# Reading a designed minibinder against a Flavobacterium lipoprotein

The target is a lipoprotein from an unclassified Flavobacterium, and the binder is a 64-residue minibinder.

Target sequence: MLIIGCHYHRANMVIKNETNRQICYSTLAKNADNKYYEIAAGGKINSHNQDSPIVRGCSDSFKIDINSYSDKLIYIAFYNTEEQQYVFKNIDSMLNTGKLKLMKYSKKELDNMNWVITYSEK

Starting design: SIEDEAKNIIRFFLRQNGVEIDSDFLDSIPFSKEISEKLIKLLNDDDEVTPDEIIEILIELKSQ

Structure prediction before any mutation:
């Protein structure tokens, strides 16, 4: 019998940092008003290390939920660690000024990548 | 680490409730493994915990 809780779990997604510096990431979706919102706890990823977002739900929450997001995409924002406390209110501004790199993925793309996202700057 | 995990969950929880916690403040808190596990358990088990209650706990931890 499977017990499904509303607890915090590591999502079945891995984000690898292949740069020589620490980076921050946020996991986002877009609503019908074209505004970004966080769908999981992000964090810092040390140089040449990896992390998985933490969802409130089950480990497969992203696979279950992605087709219910307004554009059916998951977005990963990457930014410098000093921006972490500002990103919540400033995503659009940071995009417009180049302080945030935004990647987007469909379910098909993520399935083809085995839900492993690699960030590099080369 | 479980300490980093607790910080990430707390930041996410507060943001979902419209609160942005200062990163330097959060990093200054002496998270032990035991404290981190207790905070994650609280956030998992108590659907009615408030941002103010979490912030109060963090302030108490820093003052120790």

Every structure and every binding effect described here is computed, not measured; the effects are plausible, but they remain predictions.

## Helix 3 beside the target's His7

The first design makes a single edit, N44D, in the binder's helix 3. In the parent, here the starting design, Asn44 packs against the target's His7 and its side chain hydrogen-bonds to the backbone of the target's Tyr8. Computed for N44D: unaltered binding to the target. Asp44 keeps both contacts and adds a hydrogen bond to His7. The two side chains are nearly the same size and both polar, which probably explains why the swap matters so little. The parent stays as it was.

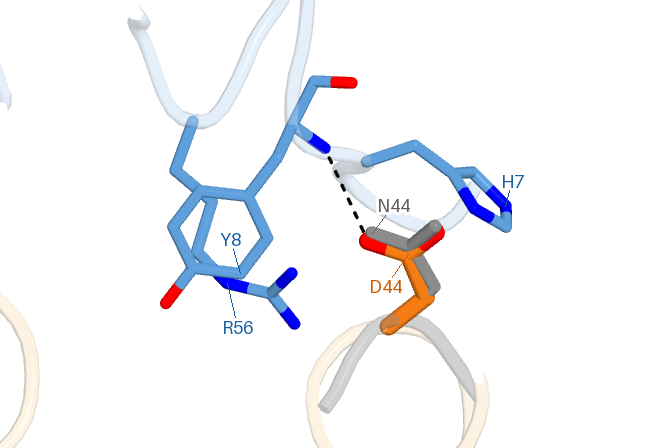
Close-up of N44D near the target's His7, Tyr8 and Arg56, with the old side chain in gray, the new one in orange and the target's residues in blue. The close-ups each come from a single predicted structure, whose polar contacts are dashed; some don't hold up in repeat predictions, and the text doesn't count them.

## Helix 1 and the loop that follows it

The next design combines F12V, R15S, S23V and D47M. In the parent, Phe12 sits in helix 1 and packs on the target's Tyr8, Glu38, Ile39, Ala40 and Ala41. Arg15, one turn along, forms a salt bridge with the target's Glu38, hydrogen-bonds to the backbone of Gln84 and packs on Phe88. Ser23, in helix 2, uses its own backbone to hydrogen-bond to Gln85, and Asp47, in a loop, pairs with the target's Arg56. Consider the four edits together. Relative to the parent, the predicted affinity of this binder for the target is lowered, and by a wide margin. The model finds no placement it can trust, so there are no new contacts to read. Losing an aromatic ring and a positive charge from helix 1 may contribute, but the edits can't be separated. None is kept.

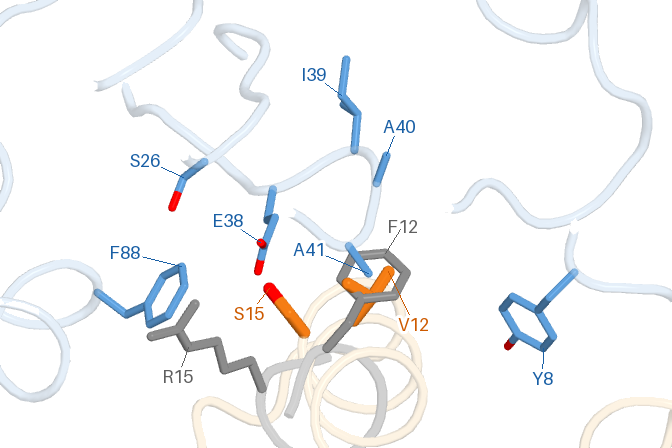
Close-up of F12V and R15S, with the target's Tyr8, Ser26, Glu38, Ile39, Ala40, Ala41 and Phe88.

D22S changes one residue in the loop between helices 1 and 2. The parent's Asp22 only grazes the target's Gln85. So, the D22S variant versus the parent: the variant is predicted to bind weaker. Ser22 grazes Gln85 just as lightly. Nearby, Ser23 gains a hydrogen bond to the target's Gln84, while the binder's Arg11 and Glu20 lose their packing on Gln84 and Gln85, and Arg15 loses its hydrogen bond to the Gln84 backbone. Asp22 itself touches so little that the contacts give no firm reason. The parent keeps Asp22.

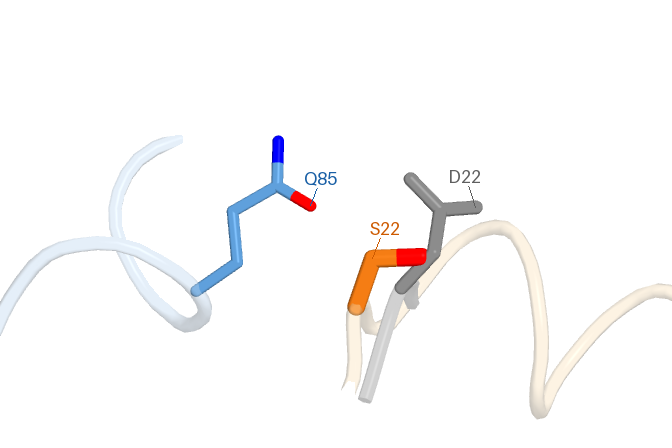
Close-up of D22S beside the target's Gln85.

Another design brings in E5P, R15G, E20S and D27S. In the parent, Glu5 forms a salt bridge with the target's Arg10 and packs on Ile54. Arg15 has the contacts already described, Glu20 packs on Gln85 from the loop, and Asp27, in helix 2, pairs with the target's Lys44. Relative to the parent, this combination is predicted to bind far worse. The whole binder shifts on the target. Pro5 and Gly15 make only faint contact, with Arg10 and Ile54 and with Phe88 respectively. Ser20 hydrogen-bonds to the Gln85 backbone, and Ser27 to Lys44. Both of helix 1's salt bridges are gone, a likely part of the loss, though no single edit can be blamed. The parent is unchanged.

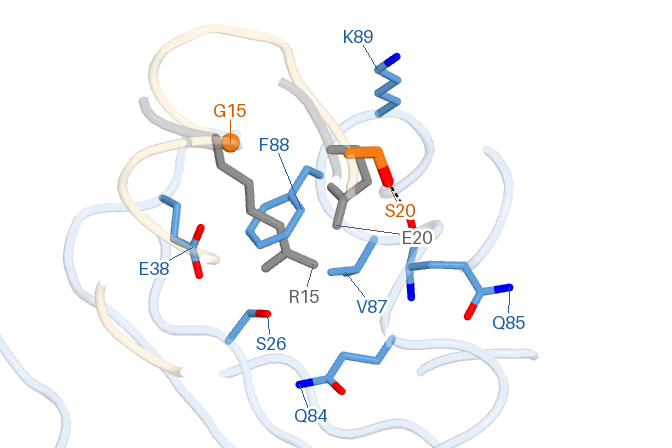
Close-up of R15G and E20S, with the target's Ser26, Glu38, Gln84, Gln85, Val87, Phe88 and Lys89.

## Leu43 and the aromatic pair in helix 1

L43I is a lone edit in helix 3, where the parent's Leu43 lightly touches the target's Tyr8 and Arg56. Computed for L43I: much weaker binding to the target. Ile43 actually packs more fully on Tyr8. Elsewhere, though, Arg15 loses its hydrogen bond to the Gln84 backbone, Glu20 its packing on Gln85, and Asp47 its salt bridge with Arg56. Leucine and isoleucine match in size and polarity, and the contacts don't account for so large a fall. Leu43 stays.

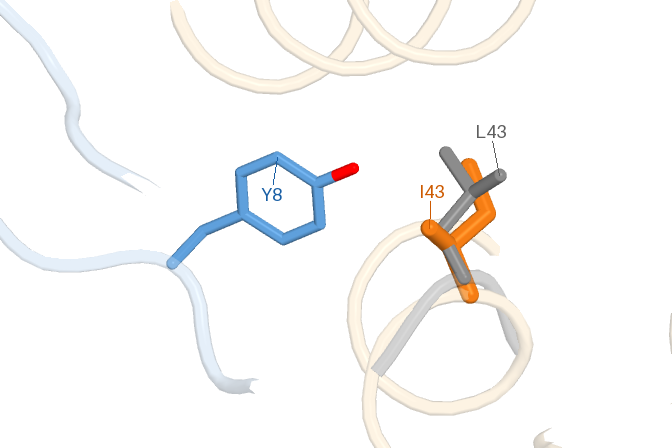
Close-up of L43I against the target's Tyr8.

The next design carries F12Y, F13W, S23V and D47P. Phe12 packs on the target's Tyr8 and the stretch from Glu38 to Ala41, whereas its neighbor Phe13 merely brushes Tyr8. Ser23 offers its backbone to Gln85, and Asp47 pairs with Arg56. Consider the set as a whole. Relative to the parent, the predicted affinity for the target is neither raised nor lowered. Tyr12 keeps all of Phe12's packing, and Trp13 touches Tyr8 and Arg56 only lightly. Val23 keeps the backbone hydrogen bond and now packs on Gln84 and Gln85. Pro47 has no lasting contact, so the Arg56 salt bridge is lost. Val23's added packing may offset losses elsewhere, but the design doesn't isolate it. The parent carries on without these edits.

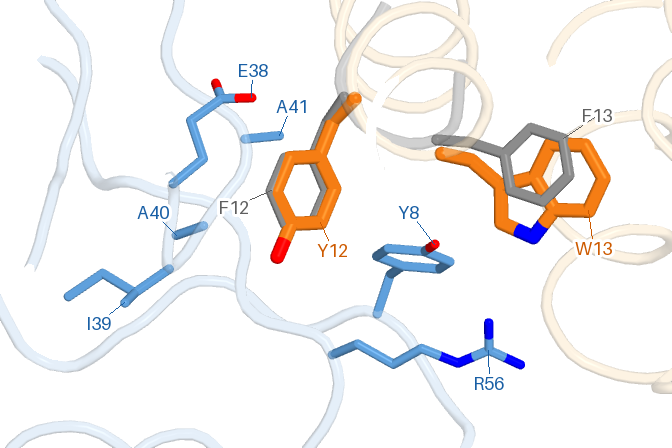
Close-up of F12Y and F13W, with the target's Tyr8, Glu38, Ile39, Ala40, Ala41 and Arg56.

This design rewrites the loop with E20I, I21Y and D22F, and adds D45G in helix 3. In the parent, Glu20 packs on the target's Gln85, Ile21 and Asp22 graze that same residue, and Asp45 lightly touches His7. So, the four-edit variant versus the parent: the variant is predicted to bind far weaker. No reliable arrangement of the complex emerges. Two acidic loop residues have become greasy ones, which may suit this polar patch poorly, but the effect can't be assigned to any one edit. The original loop is retained.

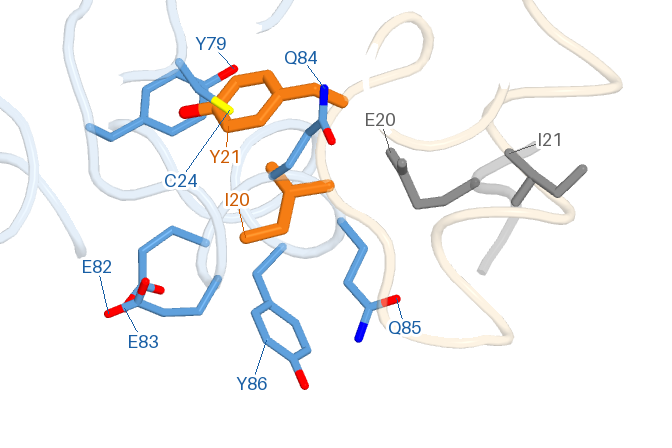
Close-up of E20I and I21Y, overlaid on the parent's pose, with the target's Cys24, Tyr79, Glu82, Glu83, Gln84, Gln85 and Tyr86.

F12K changes position 12 alone, replacing the phenylalanine that packs on the target's Tyr8, Glu38, Ile39, Ala40 and Ala41. Relative to the parent, F12K is predicted to bind far worse. The model can't settle on how the two proteins fit together. A likely reason is that lysine puts a charge where an aromatic ring had been packing on largely nonpolar neighbors. Phe12 remains in the parent.

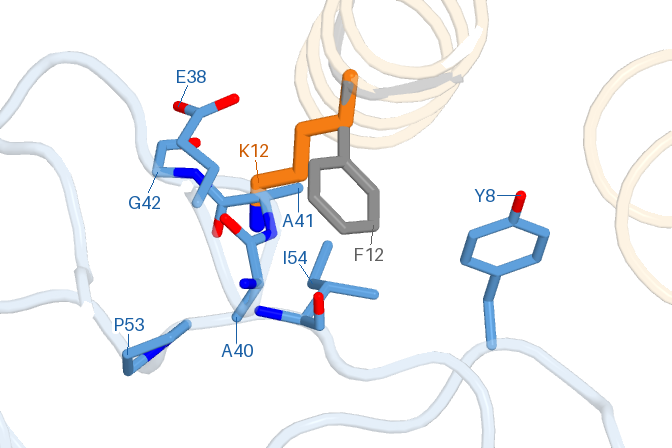
Close-up of F12K, overlaid on the parent's pose, with the target's Tyr8, Glu38, Ala40, Ala41, Gly42, Pro53 and Ile54.

E5P, F12Y, Q16T and L43F come together in the next design. Glu5 holds the target's Arg10 and packs on Ile54; Phe12 fills its usual site. Gln16, farther along helix 1, grazes Glu38, and Leu43 grazes Tyr8 and Arg56. Computed for this set: weaker binding to the target. Tyr12 again reproduces Phe12's packing, and Phe43 packs on Tyr8. Pro5, however, barely reaches Arg10 and Ile54, while Thr16 makes no stable contact. The missing charge at position 5 may matter, since proline can't form the salt bridge, but the other edits cloud the picture. The parent is kept.

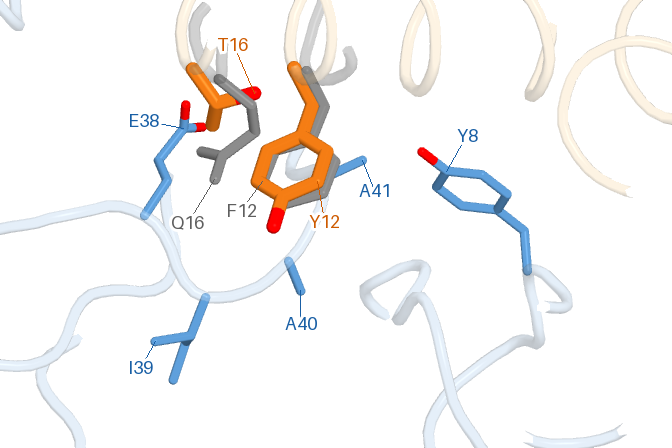
Close-up of F12Y and Q16T, with the target's Tyr8, Glu38, Ile39, Ala40 and Ala41.

## The Arg10 end of helix 1

E5D shortens the acidic side chain at position 5, where the parent's Glu5 pairs with the target's Arg10 and packs on Ile54. Consider E5D. Relative to the parent, the predicted affinity of this binder for the target is raised. Asp5 makes the same two contacts. The charge is kept and only the length changes, so a shorter acid may fit better here, although the contacts don't show why. Asp5 is carried forward into a new parent.

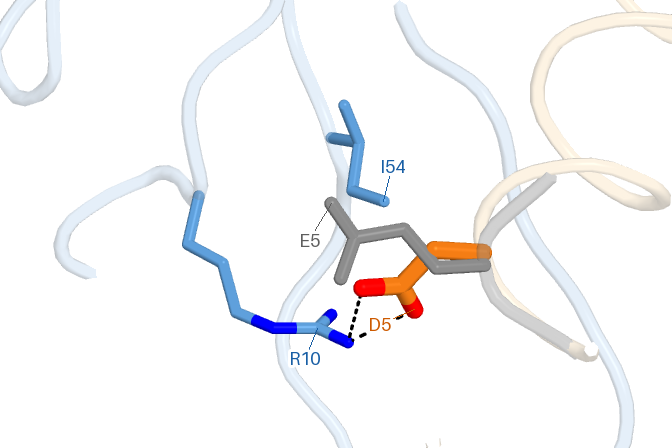
Close-up of E5D, with the target's Arg10 and Ile54.

G18V lies at the far end of helix 1, in the loop, where Gly18 just touches the target's Phe88 and Lys89. So, the G18V variant versus the parent: the variant is predicted to bind weaker. Val18 has no steady contact with the target. The extra bulk may be poorly tolerated where glycine sat, though the contacts lost are too faint to settle it. Gly18 stays.

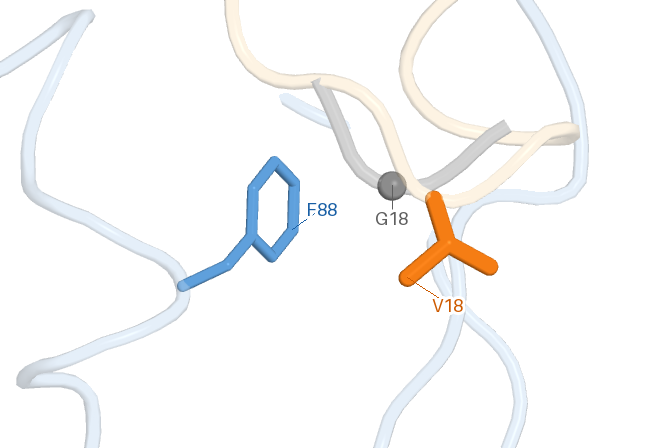
Close-up of G18V near the target's Phe88.

The next design makes four swaps: I9V, F12I, F13V and S23T. Ile9 packs on the target's Tyr8 and Ile54, Phe12 on Tyr8 and residues 38 to 41, and Phe13 grazes Tyr8. Ser23 makes its backbone hydrogen bond to Gln85. Relative to the parent, this set is predicted to bind far worse. No dependable pose is found. Helix 1 has lost two aromatic rings and some bulk, which may leave its nonpolar face too thin, but the edits aren't separable. The parent, with Asp5, is retained.

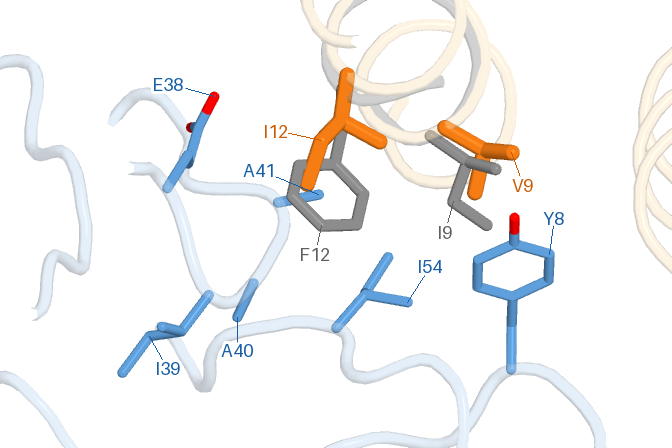
Close-up of F12I and I9V, with the target's Tyr8, Glu38, Ile39, Ala40, Ala41 and Ile54.

## Position 8 and the target's Gly42 loop

N8R, F13M, S23V and N44D arrive together. Asn8, in helix 1, packs on the target's Gly42 and hydrogen-bonds to its backbone. Phe13 brushes Tyr8, Ser23 holds Gln85 through its backbone, and Asn44 sits on His7 and reaches the Tyr8 backbone. Computed for this set: tighter binding to the target. Arg8 forms a salt bridge with Asp51, hydrogen-bonds to Tyr25 and to the backbones of Gly42 and Ser52, and packs on Gly43 and Ile54, despite lying close to the like-charged Arg10. Val23 packs on Gln84 and Gln85 and keeps its backbone bond. Met13 still only brushes Tyr8, and Asp44 matches Asn44. The long, positively charged Arg8 is a plausible contributor, but the gain belongs to the set. All four edits join Asp5 in the new parent.

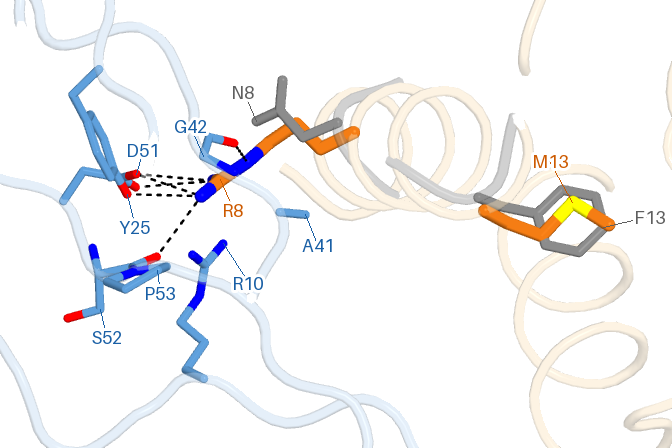
Close-up of N8R and F13M, with the target's Arg10, Tyr25, Ala41, Gly42, Asp51, Ser52 and Pro53.

E20S returns to the loop as a single edit. In this parent, Glu20 lightly touches the target's Gln84, Gln85 and Phe88. Consider E20S. Relative to the parent, the predicted affinity for the target is lowered. Ser20 lightly touches Gln85 and Lys89. The loss of a negative charge near Lys89 may play a part, but contacts this faint explain little. Glu20 stays.

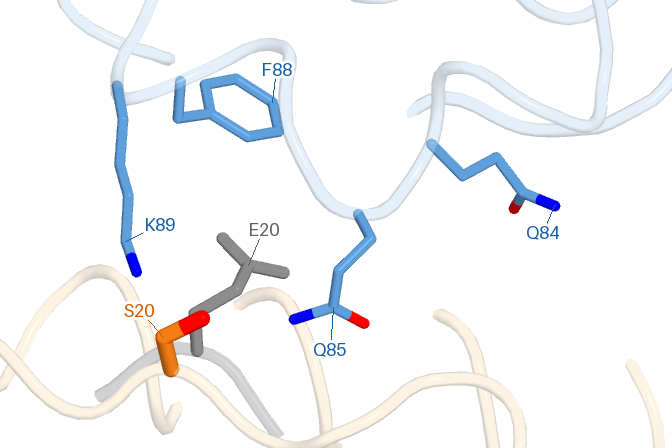
Close-up of E20S, with the target's Gln84, Gln85, Phe88 and Lys89.

Next come D5H, F12L, R15E and L43F. Asp5 pairs with the target's Arg10 and packs on Ile54, Phe12 fills its usual site, and Arg15 pairs with Glu38 and packs on Phe88. Leu43 hydrogen-bonds to Arg56 through its backbone. So, this variant versus the parent: the variant is predicted to bind far weaker. His5 keeps only the Ile54 packing, and Leu12 loses touch with Tyr8 and Ile39. Glu15 still packs on Phe88 but now sits near the like-charged Glu38, while Phe43 keeps the backbone bond. Reversing the charge at position 15 is a likely source of trouble, though not provably the only one. The parent is unaltered.

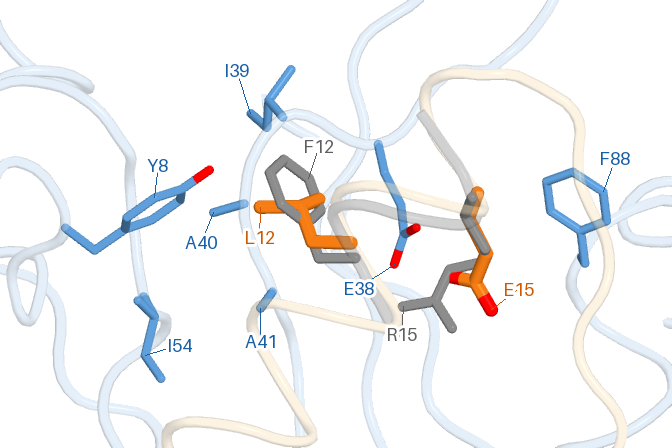
Close-up of F12L and R15E, with the target's Tyr8, Glu38, Ile39, Ala40, Ala41, Ile54 and Phe88.

R8E reverses the charge at position 8 and changes nothing else. Arg8 pairs with the target's Asp51 and hydrogen-bonds to Tyr25 and the backbones of Gly42 and Ser52. Relative to the parent, R8E is predicted to bind worse. Glu8 packs on Gly42 and Gly43 but makes none of those polar contacts, and the binder's Arg11 loses its side-chain hydrogen bond to Gln84. The likely reason is simple: a negative side chain can't form a salt bridge with Asp51. Arg8 stays.

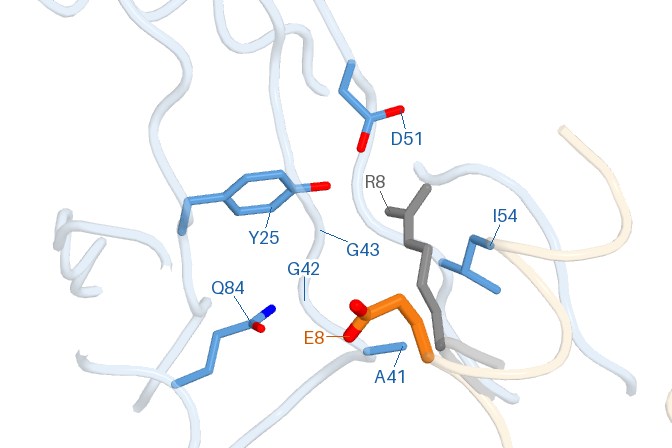
Close-up of R8E, with the target's Tyr25, Ala41, Gly42, Gly43, Asp51, Ile54 and Gln84.

## His7 again, and helix 1 as a whole

D44N restores asparagine in helix 3, where Asp44 packs on the target's His7 and hydrogen-bonds to the Tyr8 backbone. Computed for D44N: unaltered binding to the target. Asn44 makes the same contacts, so the charge at this position seems to count for little. The parent keeps Asp44.

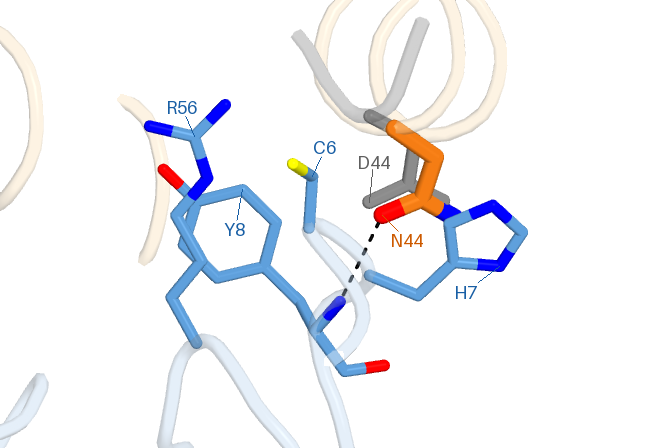
Close-up of D44N, with the target's Cys6, His7, Tyr8 and Arg56.

R8E appears again, now with F12W, R15V and V23E. Arg8, Phe12 and Arg15 have the contacts already described, and Val23 packs on the target's Gln84 and Gln85 while its backbone holds Gln85. Consider the four together. Relative to the parent, the predicted affinity for the target is lowered by a large margin. Glu8 packs on Gly42 and hydrogen-bonds to Gln84. Trp12 reaches Val55 and Arg56 but leaves Tyr8, Val15 packs only on Phe88, and Glu23 keeps just its packing on Gln85. Helix 1 has lost two positive charges, and with them its salt bridges to Asp51 and Glu38, a probable but unisolated cause. The parent stands.

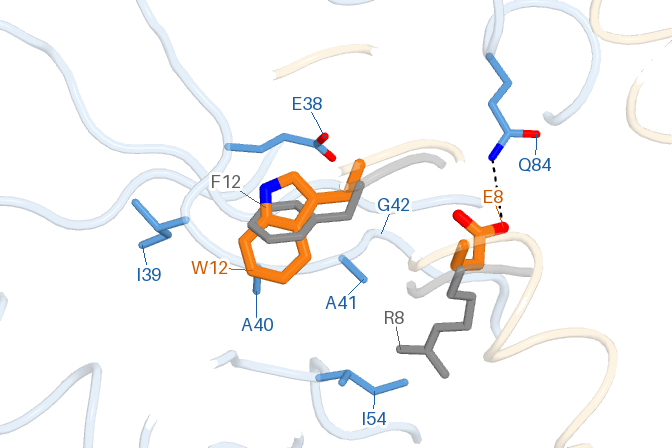
Close-up of F12W and R8E, with the target's Glu38, Ile39, Ala40, Ala41, Gly42, Ile54 and Gln84.

The best design overall is therefore the parent carrying E5D, N8R, F13M, S23V and N44D, predicted to bind far better than the starting design.

Final design: SIEDDAKRIIRFMLRQNGVEIDVDFLDSIPFSKEISEKLIKLLDDDDEVTPDEIIEILIELKSQ

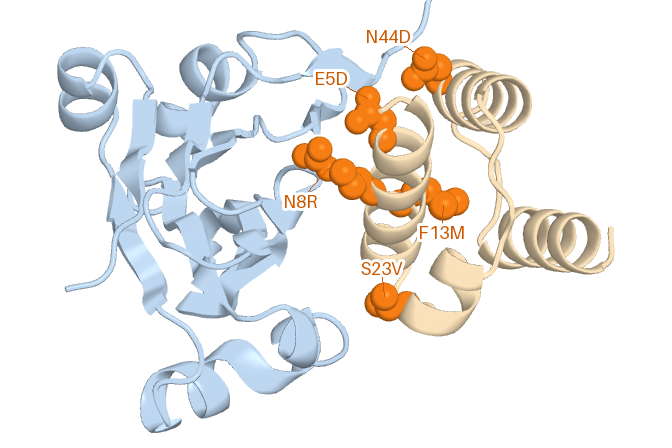
The whole final complex, with the target in pale blue, the binder in pale orange and the side chains that differ from the start as orange spheres.

## What this target wants from a binder

The predictions favor a helix with a nonpolar center flanked by charges that complement the target's. At the center, position 12 wants an aromatic ring on the target's Tyr8 and residues 38 to 41. Phenylalanine serves best; tyrosine keeps its contacts, with mixed results in company. Avoid lysine, which is predicted to fail even as a lone edit, and be wary of valine, isoleucine, leucine and tryptophan, which appear only in combinations predicted to be much weaker.

Around that center, position 5 wants a short acid for Arg10, and position 8 favors arginine over glutamate, facing Asp51. Arginine at position 15 suits Glu38; its replacements all sit in designs predicted to be much weaker, but never alone. Position 43 should stay leucine, since isoleucine alone is costly in the predictions.

In the loop, keep Gly18, Glu20 and Asp22, since replacing any one of them alone is predicted to weaken binding. Valine at position 23 adds packing on Gln84 and Gln85, though its own effect is untested. Position 44 accepts asparagine or aspartate equally. Position 13 touches little and appears tolerant of large side chains, while the salt bridge from Asp47 to Arg56 looks helpful but dispensable, since one design without it is predicted to hold level.